# Reading a nanobody interface with a DUF4160 protein

A methionine on one of the target's strands lies at the centre of this site, with several nanobody side chains gathered around it. The target is a DUF4160 domain-containing protein from Rhodospirillales.

Target sequence: MRNTPQPIGLGPHLTGLPGVIWLRRGGSDEPVVIAVTPSMRPEPNRMTTLMLEPLVMQISGGLYQDEFTKVSSWIMANRDLIDLVWEGEIKTLEEASSRVRKAPAPGWR

Starting nanobody sequence: EVQLVESGGGLVQAGGSLRLSCAASGFTVGDKLMTWYRQAPGKEREWVAAINPNGDIKYADSVKGRFTISRDNSKNTVYLQMNSLKPEDTAVYYCNVYILVSAFYVKRYWGQGTQVTVSS

Predicted structure:
């Protein structure tokens, strides 16, 4: 049996964002991160990784500014969910779906 | 293979200035998220400043307006210019890089640190 955590992919119908947000459990020494893909396919060369601490910043320049702004607002609205998945308290898409909030209306920072 | 070497720390009077350097090898500083952290005795390591490949820069509120992060890609070096120093800035300052090891995973690397001591 495999014990490696699988990422949870949250599609546009759950997040209100145009791409897939990927959440996962973190390791003990890893910084908190999420990943974003522009499609439902997890392609490494099309994935943008976002560092959440101390502030939300792209590790790569993969998102356009308007996309980054929307994802940042979603992160702020869902930080508790992201942390619960990172800590291993939420392990399945079904659990995450019950808590996920859609991205707030524009008014971005 | 990834190495970060901080320098430029020292003893300075309150109100003074120091410039820290972080010389990097094993990667190109302009391609990575580079950060400065600091750790005072008995306290947890706290973030100070960051610069990413796009040139986006962020600062902790406690240093905003006094500290400036920059980089020189030709020297593969990141800097922290620290002005108007206060005794509360006394700490070991660490350079840090975040490197993607796969699509979903990031590894963090630290330098050895450089001591900054601000006397009243």
């Amino acid at each position: 049996m495999r014990n490696t955590p699988q990422p949870i992919g949250l599609g546009p119908h759950l997040t209100g964002l145009p791409g897939v947000i990927w959440l996962r459990r973190g390791g003990s020494d890893e910084p908190v991160v999420i990943a974003v893909t522009p499609s439902m396919r997890p392609e490494p060369n099309r994935m943008t990784t976002l560092m959440l601490e101390p502030l939300v910043m792209q590790i790569s320049g993969g998102l356009y500014q308007d996309e980054f702004t929307k994802v940042s607002s979603w992160i702020m609205a869902n930080r508790d969910l992201i942390d619960l998945v990172w800590e291993g308290e939420i392990k399945t898409l079904e659990e995450a779906s019950s808590r996920v909030r859609k991205a707030p209306a524009p008014g971005w920072r | 293979e990834v190495q970060l070497v901080e320098s430029g720390g020292g003893l300075v009077q309150a109100g003074g200035s120091l410039r820290l350097s972080c010389a990097a090898s094993g990667f190109t500083v302009g391609d990575k998220l580079m950060t400065w952290y600091r750790q005072a005795p008995g306290k947890e390591r706290e973030w100070v400043a960051a610069i990413n490949p796009n040139g986006d820069i962020k600062y902790a509120d406690s240093v905003k307006g006094r500290f400036t992060i920059s980089r020189d890609n030709s020297k593969n070096t990141v800097y922290l210019q620290m002005n108007s120093l206060k005794p509360e800035d006394t700490a070991v300052y660490y350079c840090n890089v975040y490197i993607l090891v796969s699509a979903f995973y990031v590894k963090r690397y630290w330098g050895q640190g450089t001591q900054v001591t601000v006397s009243s």

Every structure and binding effect here comes from computation, and none from experiment. Residues are numbered sequentially along each chain, without an antibody numbering scheme.

That methionine is the target's Met57, surrounded by the binder's Leu33, Ala50, Asn52 and Lys58. The binder's framework Trp47 rests on the target's Pro54 and Leu55, while CDR3 reaches across to the target's Trp22, Pro31 and Thr49. Each design modifies the reference, the best sequence so far, and is compared with it.

## 1. Binder positions 33 and 105

With isoleucine in place of Leu33 in CDR1 and alanine in place of Tyr105 in CDR3, binding is expected to stay level with the reference. Isoleucine covers the same greasy target patch as leucine: Met51, Met57 and Ile59. Alanine gives up tyrosine's packing against the target's Glu30, while the binder's Phe104 picks up the target's Val33. Neither substitution is kept.

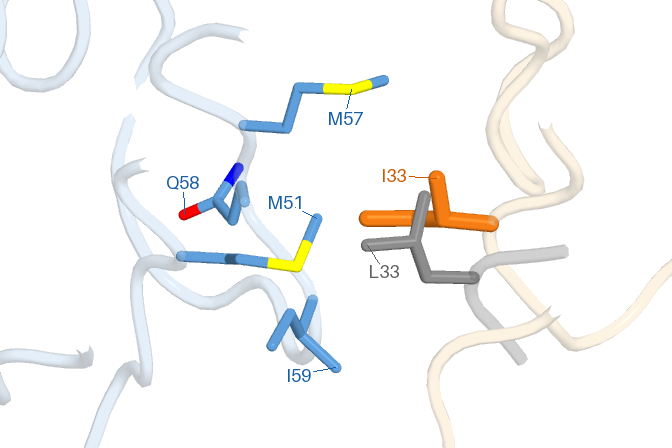
Isoleucine in place of Leu33, with the old side chain gray, the new one orange and the target's Met51, Met57, Gln58 and Ile59 blue. Only one of the repeated predictions is pictured each time, with dashes for its possible hydrogen bonds; the text counts only contacts that most of the models share.

## 2. Binder position 106

Tyrosine in place of Val106 in CDR3 leaves the complex's predicted stability about unchanged. Valine touches the target's Pro31, Val33 and Ile59. Tyrosine retains only Ile59 but hydrogen bonds to the target's Thr49 and Ser60, as the binder's Leu100 loses Thr49. The gains and losses may cancel, and valine stays.

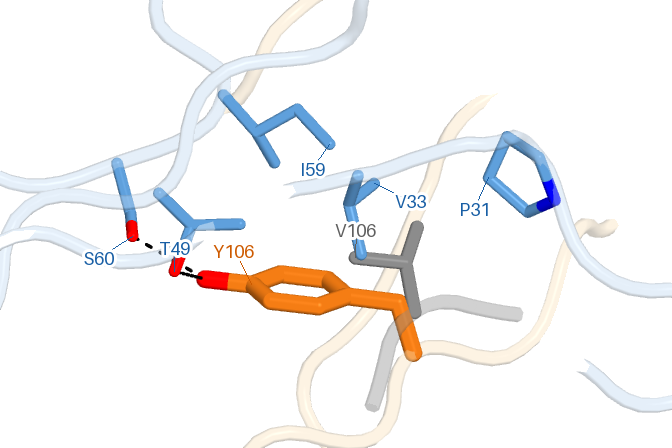
Tyrosine in place of Val106, with the target's Pro31, Val33, Thr49, Ile59 and Ser60.

## 3. Binder position 56

With the reference as the baseline, leucine in place of Asp56 in CDR2 lowers predicted affinity. Aspartate only grazes the target's Met57, whereas leucine lies against it. That looks like a good hydrophobic match, so the contacts do not explain the loss. Aspartate stays.

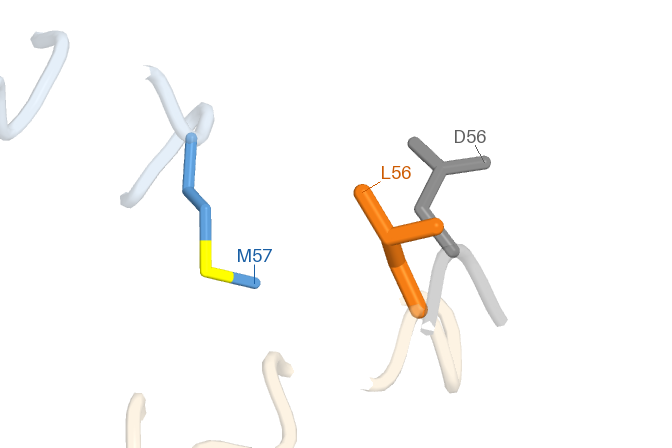
Leucine in place of Asp56, with the target's Met57.

## 4. Binder position 98

Where CDR3 carries leucine in place of Tyr98, modelled affinity is preserved. Leucine keeps tyrosine's contacts with the target's Pro31 and Met51 and adds Ile59. These nonpolar partners apparently do not need an aromatic ring. The reference stands.

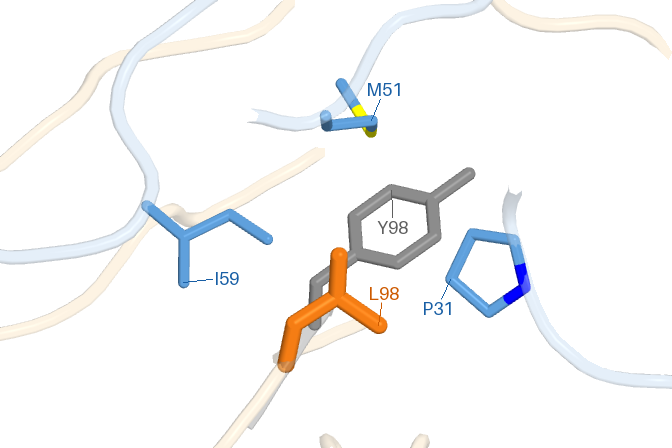
Leucine in place of Tyr98, with the target's Pro31, Met51 and Ile59.

## 5. Binder positions 33 and 106

This design has valine in place of Leu33 and arginine in place of Val106, and its predicted binding is far weaker. No reliable bound arrangement emerges, so the new contacts are unknown. Both original residues meet hydrophobic target surface, including Ile59. A shorter side chain at 33, a charge at 106, or both could be responsible, and the pair is discarded.

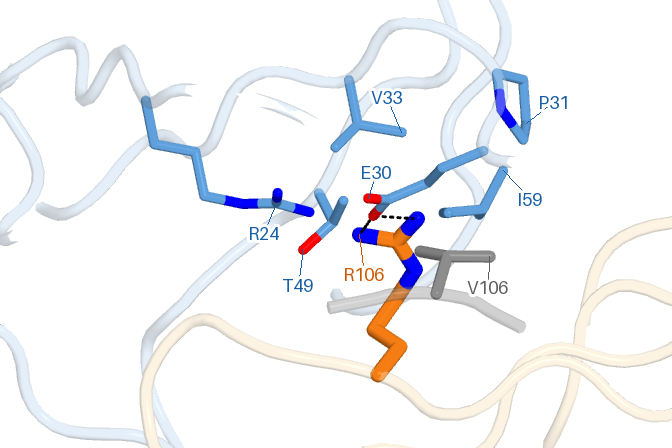
Arginine in place of Val106, with the target's Arg24, Glu30, Pro31, Val33, Thr49 and Ile59.

## 6. Binder position 50

With aspartate in place of Ala50 in CDR2, predicted binding goes down sharply. Alanine's methyl group sits against the target's Met57, and the variant cannot be placed on the target with confidence. A larger, charged group is probably costly to bury beside methionine. Alanine stays.

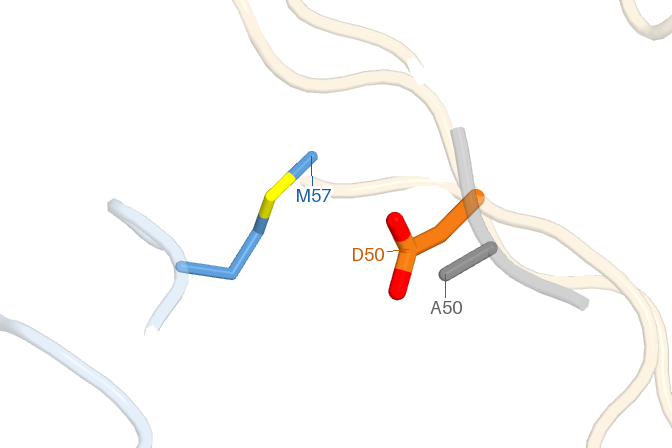
Aspartate in place of Ala50, with the target's Met57.

## 7. Binder position 108

With glutamate in place of Arg108 in CDR3, binding is expected to increase. Arginine only skims the target's loop at Asp29, Glu30 and Pro31, while glutamate settles against Pro31. Charge alone would favor arginine near this acidic loop, so the closer fit to proline is a likelier explanation. This design becomes the reference.

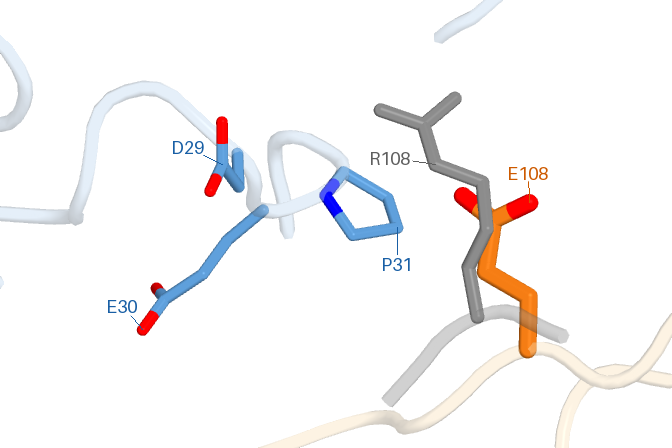
Glutamate in place of Arg108, with the target's Asp29, Glu30 and Pro31.

## 8. Binder position 104

Leucine in place of Phe104 in CDR3 stabilizes the modelled complex. Both residues nestle among the target's Pro7, Trp22 and Ala35 and make a backbone hydrogen bond to its Arg24. Leucine trades the target's Met47 for Ile34, suggesting that a smaller, branched side chain fits this hydrophobic cluster better than a flat ring. It joins Glu108 in the reference.

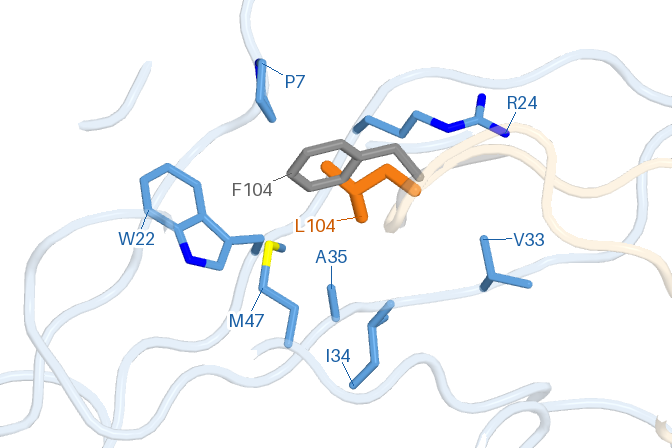
Leucine in place of Phe104, with the target's Pro7, Trp22, Arg24, Val33, Ile34, Ala35 and Met47.

## 9. Binder positions 34 and 98

Against the reference, phenylalanine in place of Met34 in CDR1 and arginine in place of Tyr98 together raise predicted affinity. Neither residue at 34 touches the target consistently. Arginine preserves contact with the target's Pro31 and Met51, as its long hydrocarbon stem allows, and adds a hydrogen bond to the backbone of the target's Glu53. The binder's Val106 also shifts from the target's Pro31 to Met51.

The new bond may help, but so might an indirect effect of phenylalanine on the binder's shape. Both substitutions are carried forward.

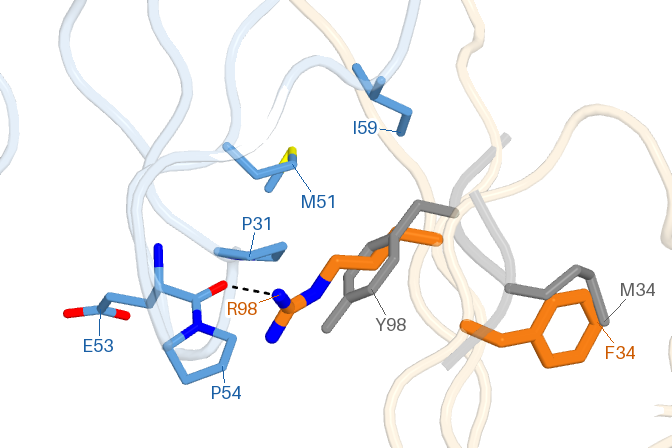
Arginine in place of Tyr98 and phenylalanine in place of Met34, with the target's Pro31, Met51, Glu53, Pro54 and Ile59.

## 10. Binder position 105

With asparagine in place of Tyr105, computed affinity holds steady. In the current reference, tyrosine leans on the target's Thr4 and Arg24, whereas asparagine merely brushes Arg24 and Glu30. The ring's contacts seem dispensable, though the reference keeps tyrosine.

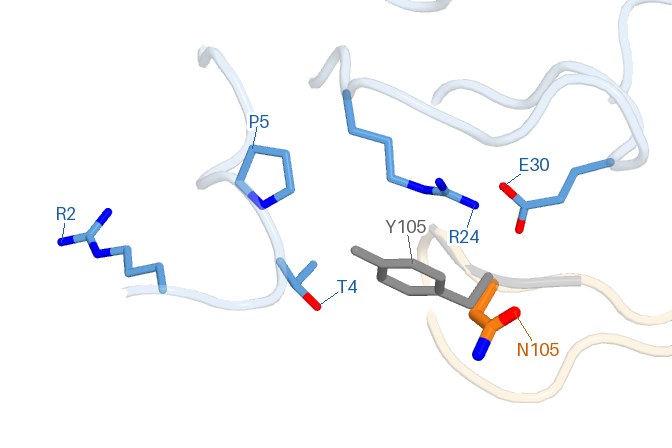
Asparagine in place of Tyr105, with the target's Arg2, Thr4, Pro5, Arg24 and Glu30.

## 11. Binder positions 33 and 98

Here alanine stands in place of Leu33 and asparagine in place of Arg98, and predicted binding is weaker. Alanine no longer reaches the target's Met51, and asparagine loses the target's Pro31 and the Glu53 bond. The binder's Ala50 and Lys58 also leave the target's Met57, and its Asn52 loses a hydrogen bond to the target's Gln58 backbone. The shorter side chains may loosen this whole patch, but their effects cannot be separated. Neither is kept.

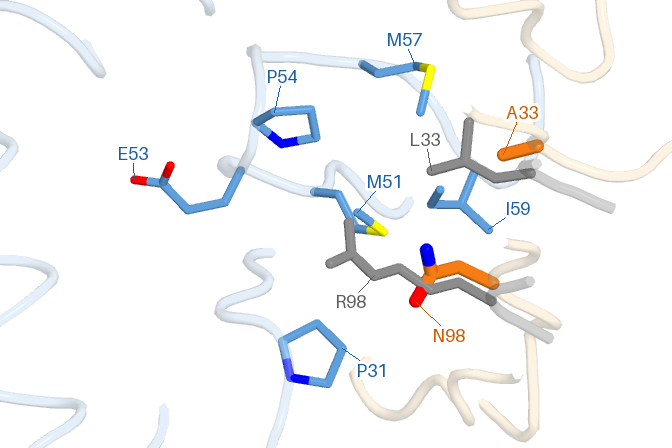
Asparagine in place of Arg98 and alanine in place of Leu33, with the target's Pro31, Met51, Glu53, Pro54, Met57 and Ile59.

## 12. Binder positions 35 and 53

With tyrosine in place of Thr35 in CDR1 and isoleucine in place of Pro53 in CDR2, predicted binding stays put. Tyrosine retains threonine's contact with the target's Pro54 and hydrogen bonds to its Glu53 backbone. Isoleucine largely loses proline's contact with the target's Ile59. These changes may offset each other, or both may matter little. The reference stands.

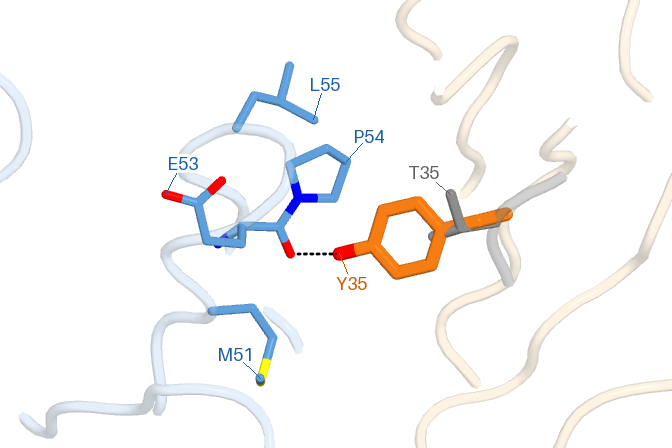
Tyrosine in place of Thr35, with the target's Met51, Glu53, Pro54 and Leu55.

## 13. Binder position 53

With leucine in place of Pro53, binding is expected to remain level. Proline meets only the target's Ile59, while leucine spreads along the strand from Gln58 to Ser60. Since neither replacement here shifts the prediction, this position seems permissive. Proline stays.

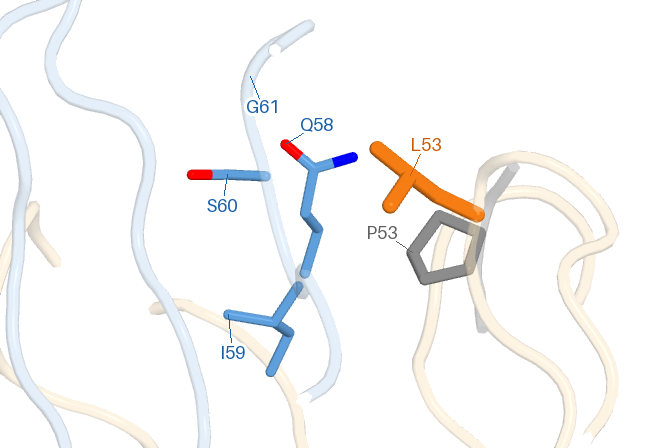
Leucine in place of Pro53, with the target's Gln58, Ile59, Ser60 and Gly61.

## 14. Binder position 103

Serine in place of Ala103 in CDR3 leaves the modelled complex about as stable as before. Both touch the target's Met47 and make a backbone hydrogen bond to its Thr49. The small hydroxyl appears to fit without adding anything, and alanine stays.

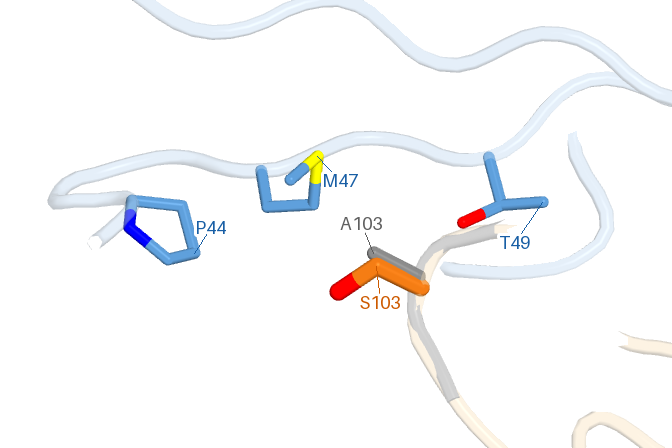
Serine in place of Ala103, with the target's Pro44, Met47 and Thr49.

## 15. Binder positions 98 and 106

Alanine in place of both Arg98 and Val106 keeps predicted affinity at baseline. Position 98 retains the target's Met51 but loses Pro31 and the Glu53 bond, and position 106 is left with glancing contacts. The binder's Leu100 and Glu108 take up the target's Ile59 and Met51, respectively, which may compensate. This cautions against crediting arginine's hydrogen bond for the gain in design 9. The reference is unchanged.

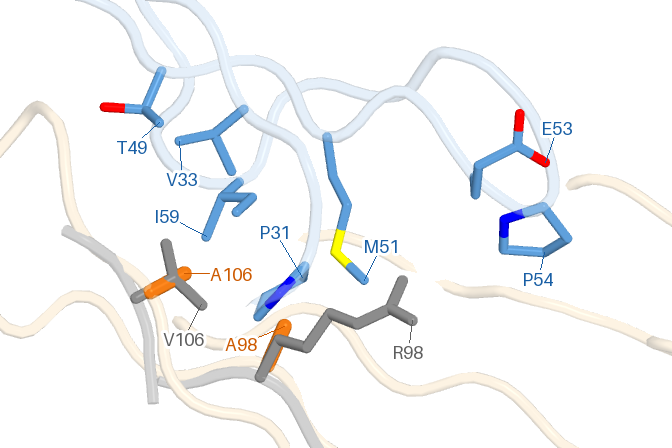
Alanine in place of Arg98 and Val106, with the target's Pro31, Val33, Thr49, Met51, Glu53, Pro54 and Ile59.

## 16. Binder positions 33 and 103

Where lysine stands in place of Leu33 and histidine in place of Ala103, predicted affinity falls steeply. The modelled complex is too uncertain to give contacts. Lysine would bring charge to the target's Met51, Met57 and Ile59, while histidine might crowd the backbone bond to its Thr49. Either could account for the loss, and both are dropped.

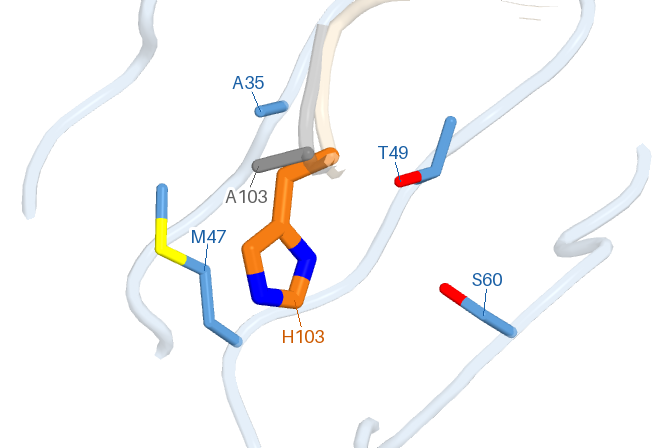
Histidine in place of Ala103, with the target's Ala35, Met47, Thr49 and Ser60.

## 17. Binder positions 52 and 105

This design has phenylalanine in place of Asn52 in CDR2 and glutamine in place of Tyr105, and its computed binding is far weaker. Phenylalanine still touches the target's Met57 but loses the bond to its Gln58 backbone. The binder's Ala50 and Lys58 come away from Met57, and its Leu33 from the target's Met51. Glutamine gives up tyrosine's packing on the target's Thr4 and Arg24.

Because asparagine at 105 is tolerated, the bulky ring at 52 is the likelier cause, though it is not tested alone. Neither substitution is kept.

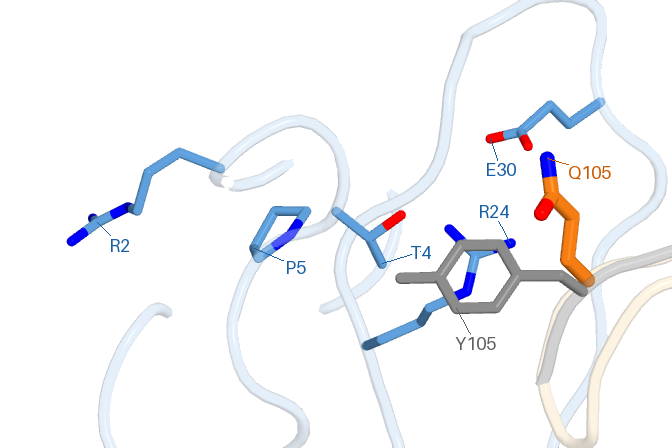
Glutamine in place of Tyr105, with the target's Arg2, Thr4, Pro5, Arg24 and Glu30.

## 18. Binder positions 105 and 108

With glutamate in place of Tyr105 and tryptophan in place of Glu108, predicted binding barely moves. The new glutamate leaves the target's Thr4 and Arg24 and sits near its like-charged Glu30. Tryptophan keeps the target's Pro31 and hydrogen bonds to its Asp29 backbone, perhaps offsetting that repulsion. Position 108 therefore seems not to require a negative charge. The reference stands.

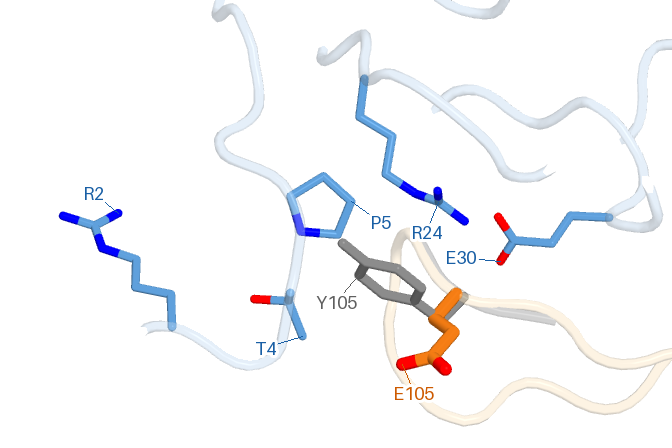
Glutamate in place of Tyr105, with the target's Arg2, Thr4, Pro5, Arg24 and Glu30.

## The best design

Design 9 is the best overall, carrying Phe34, Arg98, Leu104 and Glu108. Its interface is modelled with confidence, and its predicted binding is far stronger than that of the starting nanobody.

Final sequence: EVQLVESGGGLVQAGGSLRLSCAASGFTVGDKLFTWYRQAPGKEREWVAAINPNGDIKYADSVKGRFTISRDNSKNTVYLQMNSLKPEDTAVYYCNVRILVSALYVKEYWGQGTQVTVSS

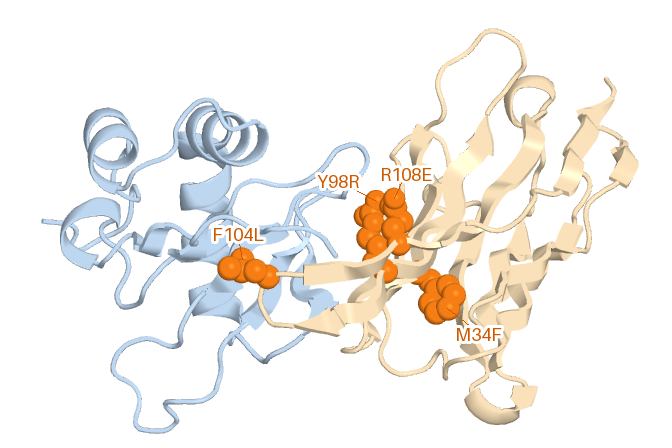
The whole final complex, with the target pale blue, the binder pale orange and the side chains that differ from the start as orange spheres.

## What this target wants

The predictions favor a snug fit around the target's Met51, Met57 and Ile59. On the binder, that means leucine or isoleucine at 33, a small uncharged residue at 50, and asparagine at 52 to bond with the target's Gln58 backbone. The binder's Trp47 and Lys58 also line this region but are never varied.

In CDR3, the predictions favor leucine over phenylalanine at 104, beside the target's Trp22, and glutamate over arginine at 108, against its Pro31. Small residues suit 103. Arginine at 98 is favored together with Phe34, although 98 accepts other side chains, as do 53, 105 and 106.

The clearest things to avoid are aspartate at 50 and leucine at 56. Paired substitutions also argue, less directly, against a shorter or charged residue at 33, bulk at 52 or 103, and arginine at 106. Extra contacts alone do not reliably raise predicted affinity, and designs that loosen the binder's hold around the target's Met57 fare worse.